Scientist: The target is UPF0102 protein UT82_C0016G0015, from the Parcubacteria group: MNKYVGRRGEEIAADFLREKGYKIIEMNWKPASIPGAGELDIVAKRGEDFVFVEVKAMSVNDLSRAQSRDTFYPEDHFNSAKARKTLRAARLWLSENKFLDKPWQIDLITVDFDSGGSSNIKHYEQAVLG

The starting binder is a nanobody: QVKLEESGGGSVQTGGSLRLTCAASGRTSSINIMGWFRQAPGKEREFVSGILWSTGSTGYADSVKGRFTISRDNAKNTVDLQMNSLKPEDTAIYYCAALALDLGGRGAEFIVYWGQGTQVTVSS

Structure prediction before any mutation:
Amino acid sequence: MNKYVGRRGEEIAADFLREKGYKIIEMNWKPASIPGAGELDIVAKRGEDFVFVEVKAMSVNDLSRAQSRDTFYPEDHFNSAKARKTLRAARLWLSENKFLDKPWQIDLITVDFDSGGSSNIKHYEQAVLG
Amino acid sequence: QVKLEESGGGSVQTGGSLRLTCAASGRTSSINIMGWFRQAPGKEREFVSGILWSTGSTGYADSVKGRFTISRDNAKNTVDLQMNSLKPEDTAIYYCAALALDLGGRGAEFIVYWGQGTQVTVSS
Repeated sequence: MNKYVGRRGEEIAADFLREKGYKIIEMNWKPASIPGAGELDIVAKRGEDFVFVEVKAMSVNDLSRAQSRDTFYPEDHFNSAKARKTLRAARLWLSENKFLDKPWQIDLITVDFDSGGSSNIKHYEQAVLG
Repeated sequence: QVKLEESGGGSVQTGGSLRLTCAASGRTSSINIMGWFRQAPGKEREFVSGILWSTGSTGYADSVKGRFTISRDNAKNTVDLQMNSLKPEDTAIYYCAALALDLGGRGAEFIVYWGQGTQVTVSS
């Protein structure tokens, strides 16, 4: 995955969420005191609910890296291990901000770019189930 | 489940053309990327071309750029590979592949589905 494309994807996802009435609270948050605890791409709020959004910018390279495998779970794709780290990071953020008793969920947004710079956005609510 | 079926393989002389088609069925709305790989005897399977399903953005291996064109038809759930200026080195089994997001009981996972392959033979 092109690191530059992935960064644009997060900005596009944040704008999409703002247009849908979400409040963006944090972007690219990491727990400073716990190495390897994961990171949060977007921390948002919808009404009283906290929504942690993982962003994946899709490219043809995500397929090309599968050439030596029957099943492909690349390290920059959303998967079970990434989901566990995201879940841990979300709980840490909630704890640090004293919101552990509030409703929250983890969503996934995928962002696709065409050759002309246009994008397609898919929002998968509650993509991580506890 | 995504199921993939290739067609259009066969034999052709050097310089000729072939068009491969891959038809996707099942949970096709979960597909993010489709494409083609190939495997020549004694070699590892290698990427040939791919296309982002929603936007049509494409990618090609260097060895096929300018000669092969990938295209999609979202209404038919198909992807085609137009192969022009074929060389003996293009001889291989060509496999359709799809990268799809699975939202099953374990949460979100990306899974690659493979077709059974179609033989392309380019004679001198």

Where do they meet?

Colleague: With each chain numbered sequentially, the binder's CDR1 and framework cover the target's Met58, Val60 and helical Leu63. CDR2 meets target strand residues Asp112 to Asp114 and Asn120, while CDR3 reaches the target's Leu108, Tyr124 and Ala127. All structures and binding effects here are computed predictions, not experimental findings.

Scientist: With that as the template, what happens to binding if we go with Ser54Phe/Glu109Gln?

Colleague: It is predicted to improve, so this variant becomes the template. In CDR2, Ser54 hydrogen-bonds to the target's Asp112 and Asn120; phenylalanine instead lies against the target's Asn120 and Lys122, perhaps exploiting lysine's greasy stem. Gln109 removes a CDR3 charge but makes no lasting contact. Either replacement could contribute.

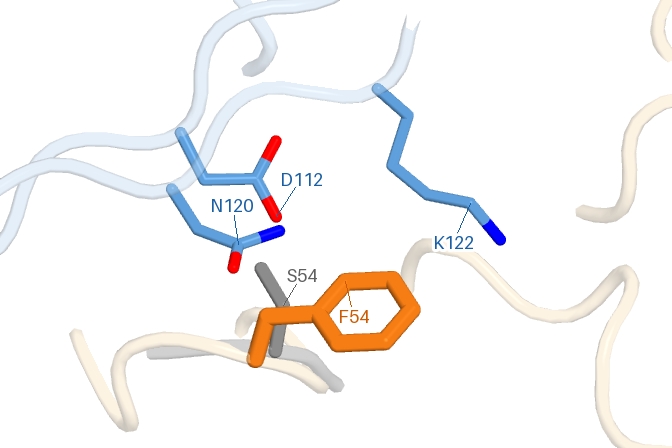
Ser54Phe beside target Asp112, Asn120 and Lys122, with the old side chain gray, the new one orange and target residues blue. The close-ups each come from a single predicted structure, whose polar contacts are dashed; the text counts only contacts that most of the models share.

Scientist: Rate Thr55Tyr/Gln109Met: helps, hurts, or neutral?

Colleague: Hurts, by the prediction. In CDR2, Thr55 rests on the target's Asp112 to Asp114 and hydrogen-bonds to its Phe113 backbone. Tyrosine touches more surface but bonds to the target's Ser119 backbone instead, possibly a poor trade. Met109, like glutamine, finds no steady partner.

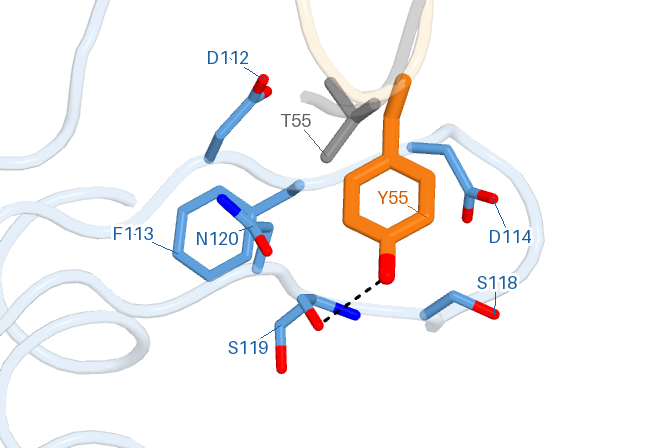
Thr55Tyr with target Asp112 to Asp114 and Ser118 to Asn120.

Scientist: Is the Gly59Leu/Phe110Asn variant predicted to strengthen or weaken binding?

Colleague: Predicted to weaken it. Leu59 in CDR2 gains contact with the target's Val60. In CDR3, however, Phe110 sits against the target's Met58 and Asp76, whereas the small, polar asparagine only grazes the surface. Losing that aromatic cover is a plausible cost.

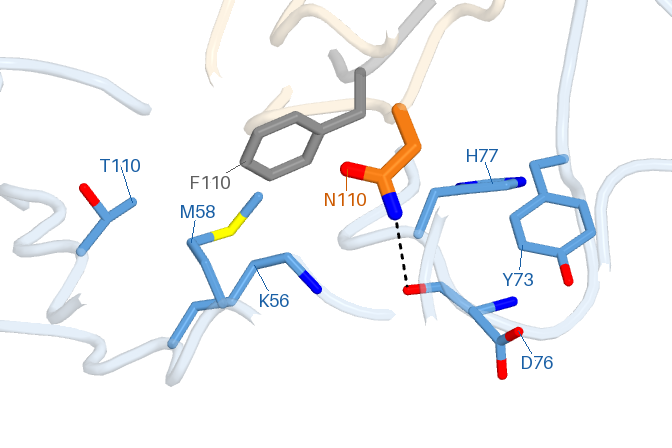
Phe110Asn among target Lys56, Met58, Asp76 and their neighbours.

Scientist: Would Leu52Ser/Gly105Asp hurt the binder's grip?

Colleague: Yes, predicted binding is far weaker, and no reliable pose emerges. Leu52 in CDR2 covers the target's Met58, Ser59, Val60 and Asp112, which serine is probably too small to do. Aspartate also adds charge and restricts CDR3 where Gly105 skims the target's Leu129.

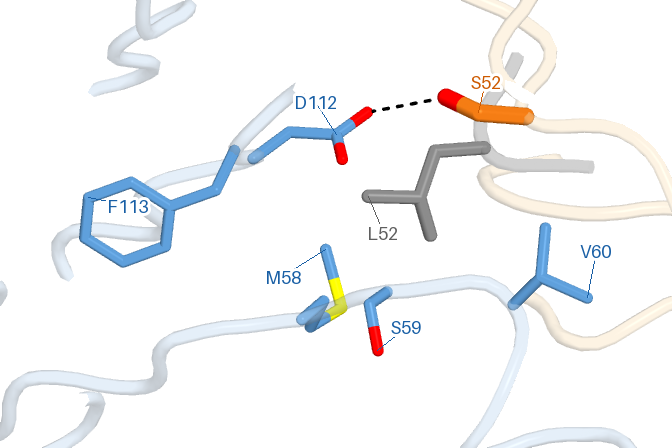
Leu52Ser with target Met58 to Val60, Asp112 and Phe113.

Scientist: Does Leu52Ile/Gly59Asp favour binding or disfavour it?

Colleague: The prediction strongly disfavours it, and the pose shifts. Isoleucine, branched nearer the backbone, leaves the target's Met58 and Ser59 and reaches its Phe113 and Asn120. Asp59 hydrogen-bonds to the target's Ser115 but sits against its Asp114. Altered shape or charge repulsion could be responsible.

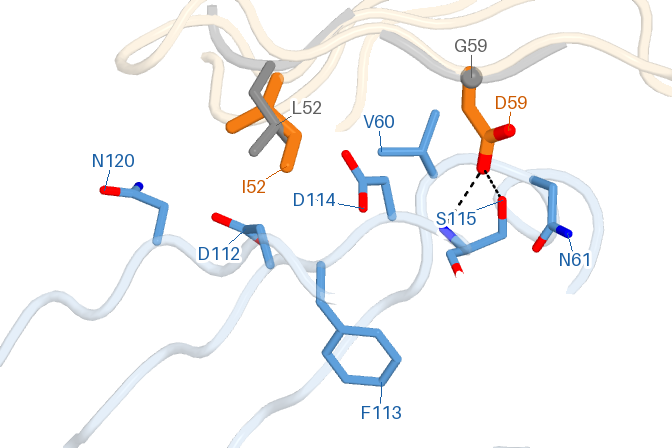
Leu52Ile/Gly59Asp near target Val60, Asp114 and Ser115, with the old binder laid onto the new pose.

Scientist: What happens if we go with Gly50Thr/Thr55Gly?

Colleague: Predicted binding gets much weaker, with no dependable pose. Glycine removes the Thr55 side chain that nestles against the target's Asp112 to Asp114, and may loosen CDR2. Threonine adds bulk where Gly50 lies close to the target's Val60, so crowding is also possible.

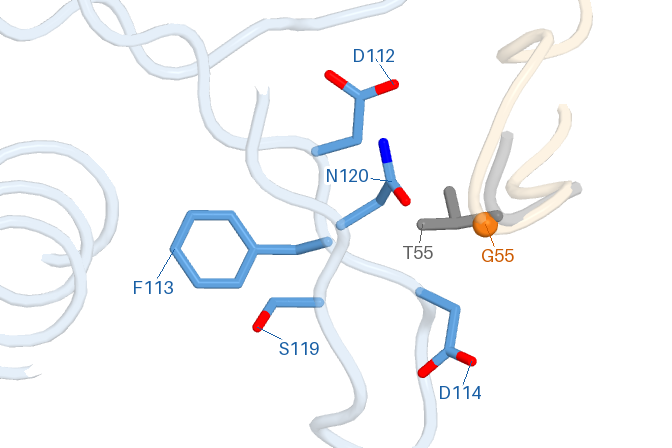
Thr55Gly near target Asp112 to Asp114, with the variant laid onto the template's pose.

Scientist: How would you rate Leu101Arg/Ile111Val?

Colleague: It is expected to hurt. Leu101 in CDR3 spans the target's Leu108 and Tyr124, and arginine keeps only the tyrosine. The shorter Val111 nearly loses the target's Thr71, which isoleucine touches. Both replacements thin the packing, which may explain the decline.

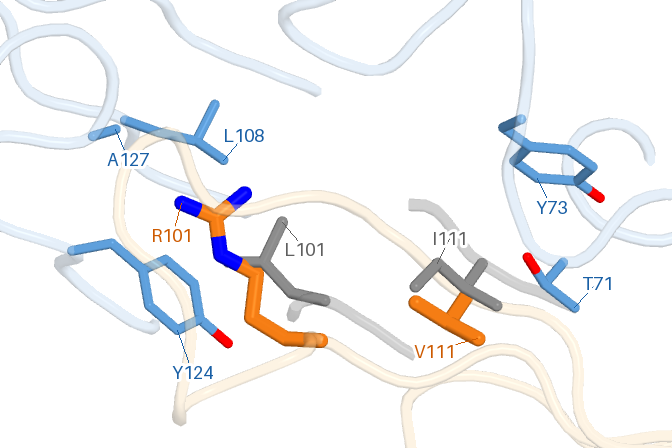
Leu101Arg/Ile111Val near target Thr71, Leu108 and Tyr124.

Scientist: Should Asn32Phe/Phe110Trp strengthen or weaken binding?

Colleague: It is predicted to strengthen it, and this variant becomes the template. In CDR1, Asn32 rests on the target's Met58 alone; phenylalanine also reaches its Thr110, Lys122 and Tyr124. Trp110 keeps the target's Met58 and trades Asp76 for Thr110. The larger rings probably bury this strand surface better, though their contributions aren't separated.

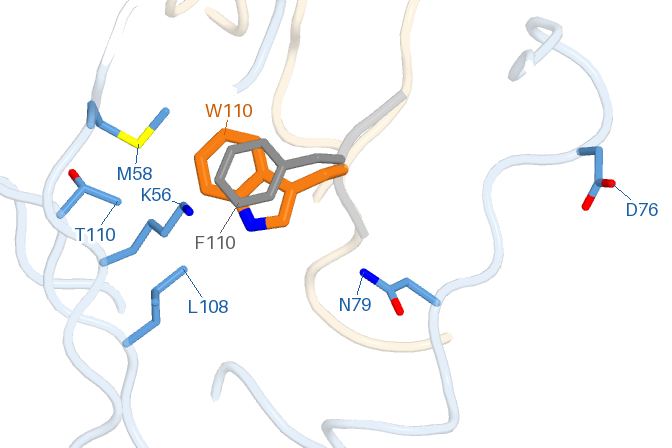
Phe110Trp with target Met58, Asp76, Thr110 and nearby residues.

Scientist: Would Gly59Leu/Ala108Arg hurt the grip?

Colleague: Yes, modelled binding weakens. Leu59 again meets the target's Val60. Ala108 in CDR3 forms a backbone-to-backbone hydrogen bond with the target's Ala127; arginine keeps the contact but loses the bond. That may be the cost, although both variants carrying Leu59 fare worse.

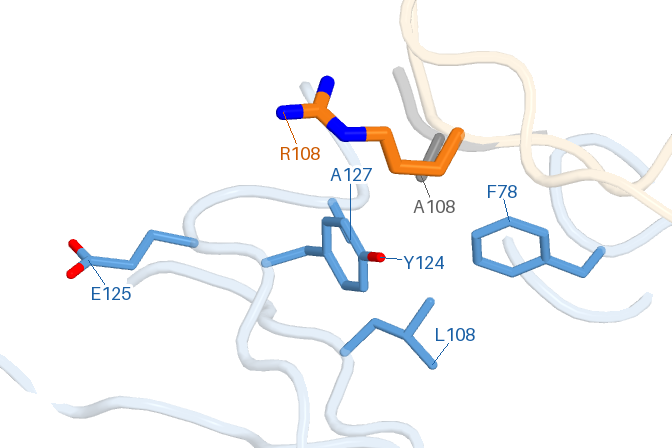
Ala108Arg near target Phe78, Tyr124 and Ala127.

Scientist: Does Leu99Tyr/Gly107Ala favour binding or disfavour it?

Colleague: Neither, the prediction suggests, so the template stays. In CDR3, Tyr99 keeps leucine's contact with the target's Asp62 and adds its Met58. Ala107 touches the target's Val128, where glycine only brushes Ala127 and Leu129. There seems to be room, but the added contacts bring no clear benefit.

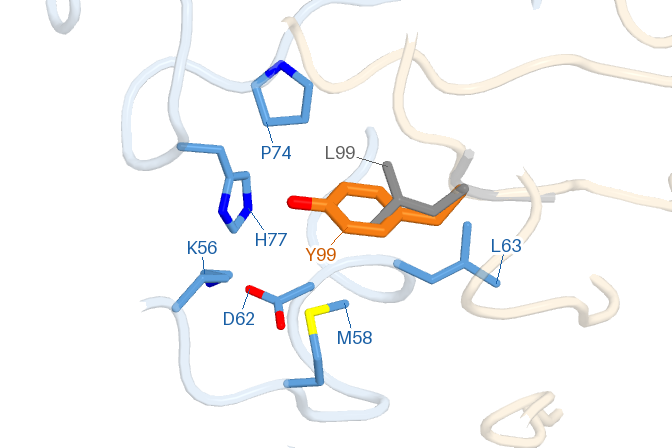
Leu99Tyr among target Met58, Asp62, Leu63 and their neighbours.

Scientist: What happens to binding with Leu99Arg/Gln109Ile?

Colleague: It is predicted to fall sharply, leaving no trustworthy pose. Arginine might seem a match for the target's Asp62, but its charge may be hard to bury where leucine and tyrosine fit. Isoleucine also replaces Gln109, which in this template leans on the target's Phe78, so the cause is uncertain.

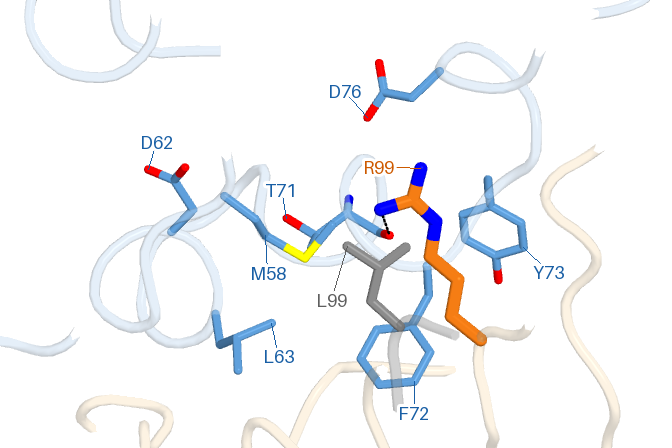
Leu99Arg near target Met58, Asp62 and Asp76.

Scientist: Rate Ile51Leu/Thr55Tyr: helps, hurts, or neutral?

Colleague: Hurts, in the model. Binder position 51 hardly reaches the target's Val60 with either side chain. Tyr55 again exchanges the hydrogen bond to the target's Phe113 backbone for one to Ser119. The repetition casts suspicion on tyrosine, though it never appears alone.

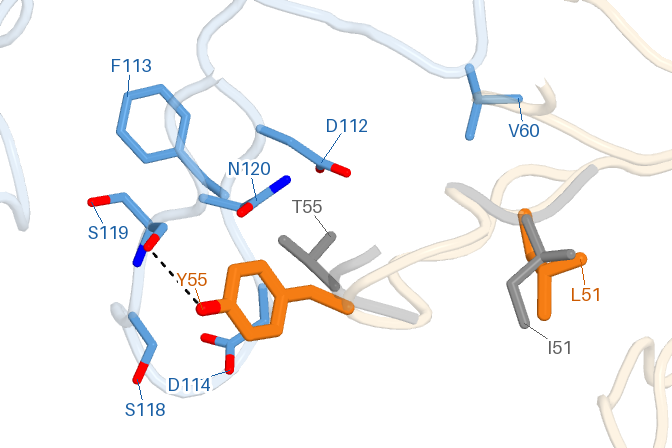
Ile51Leu/Thr55Tyr with target Val60, Phe113, Ser119 and nearby residues.

Scientist: Is Leu101Asp/Ile111Pro predicted to strengthen or weaken binding?

Colleague: To weaken it greatly. Asp101 gains a salt bridge to the target's Lys122 and a hydrogen bond to its Tyr124, but abandons its Leu108. Pro111 largely gives up isoleucine's contact with the target's Pro74 and may distort CDR3. The binder's Phe32 also loses the target's Thr110 and Tyr124. The polar gains apparently cannot repay the lost packing.

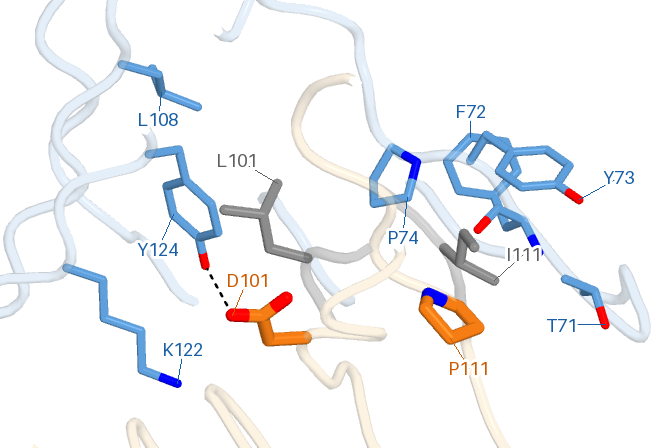
Leu101Asp/Ile111Pro near target Pro74, Leu108, Lys122 and Tyr124.

Scientist: Would Phe32Asn/Phe54Ser hurt the grip?

Colleague: Yes, it is expected to weaken binding. Both positions revert to their starting residues. Asn32 merely grazes the patch that phenylalanine covers, and Ser54 regains a hydrogen bond to the target's Asp112 but loses its Lys122. This supports the phenylalanines as a pair, without showing which matters more.

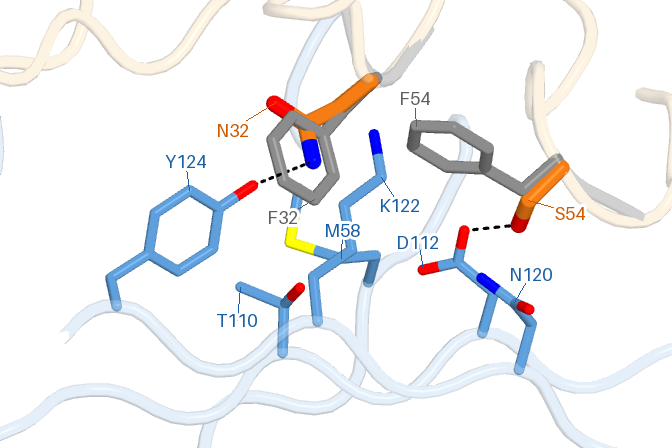
Phe32Asn/Phe54Ser with target Met58, Thr110, Asp112, Asn120, Lys122 and Tyr124.

Scientist: Does Ile33Leu/Ile111Gln favour binding or disfavour it?

Colleague: The model disfavours it heavily and finds no convincing pose. Ile33 in CDR1 fits against the target's Met58 and Leu63, where leucine's different branching may sit badly. Glutamine puts a polar group where Ile111 meets the target's Pro74. Either could be disruptive.

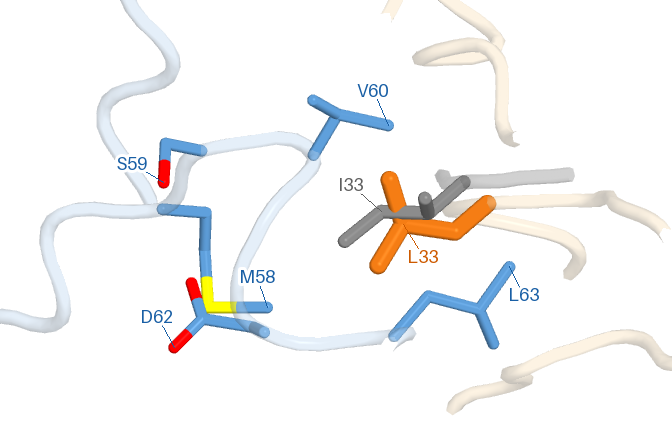
Ile33Leu near target Met58, Val60 and Leu63.

Scientist: Which design comes out best overall?

Colleague: The one carrying Asn32Phe/Ser54Phe/Glu109Gln/Phe110Trp: QVKLEESGGGSVQTGGSLRLTCAASGRTSSIFIMGWFRQAPGKEREFVSGILWFTGSTGYADSVKGRFTISRDNAKNTVDLQMNSLKPEDTAIYYCAALALDLGGRGAQWIVYWGQGTQVTVSS

Its predicted binding is far better than the starting design's, with moderate confidence in the modelled interface.

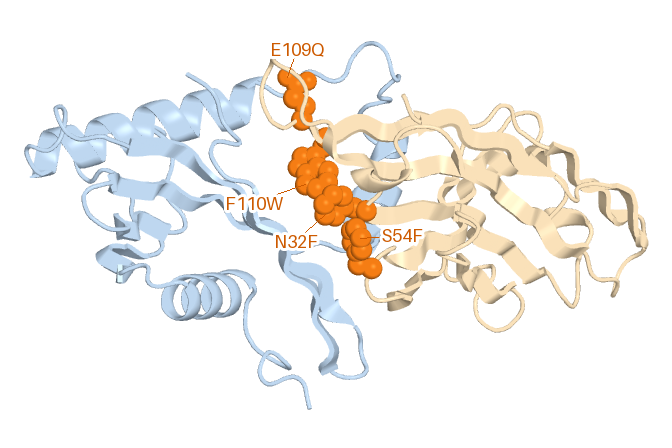
The final complex, with the target pale blue, the binder pale orange and side chains that differ from the start as orange spheres.

Scientist: So what does this target want from a binder?

Colleague: The predictions favour hydrophobic cover over the target's Met58 and the neighbouring strands. That means aromatic rings at binder positions 32 and 110 around the target's Met58 and Thr110, and at binder position 54 against its Asn120 and Lys122.

They also favour keeping the binder's Ile33 and Leu52 by the target's Met58, Leu101 across its Leu108 and Tyr124, and Ile111 by its Pro74. The binder's compact Thr55 and Ala108 preserve hydrogen bonds to the target's backbone, while framework Phe37 and Phe47 cover the target helix. Binder position 99 appears to accept leucine or tyrosine, and position 109 a neutral glutamine.

The predictions argue against charges at binder positions 99 and 101, larger residues at 55 and 59, and shrinking or reshaping the hydrophobic anchors. Because the replacements come in pairs, these preferences are inferences, but extra contacts or a new salt bridge do not guarantee better predicted binding.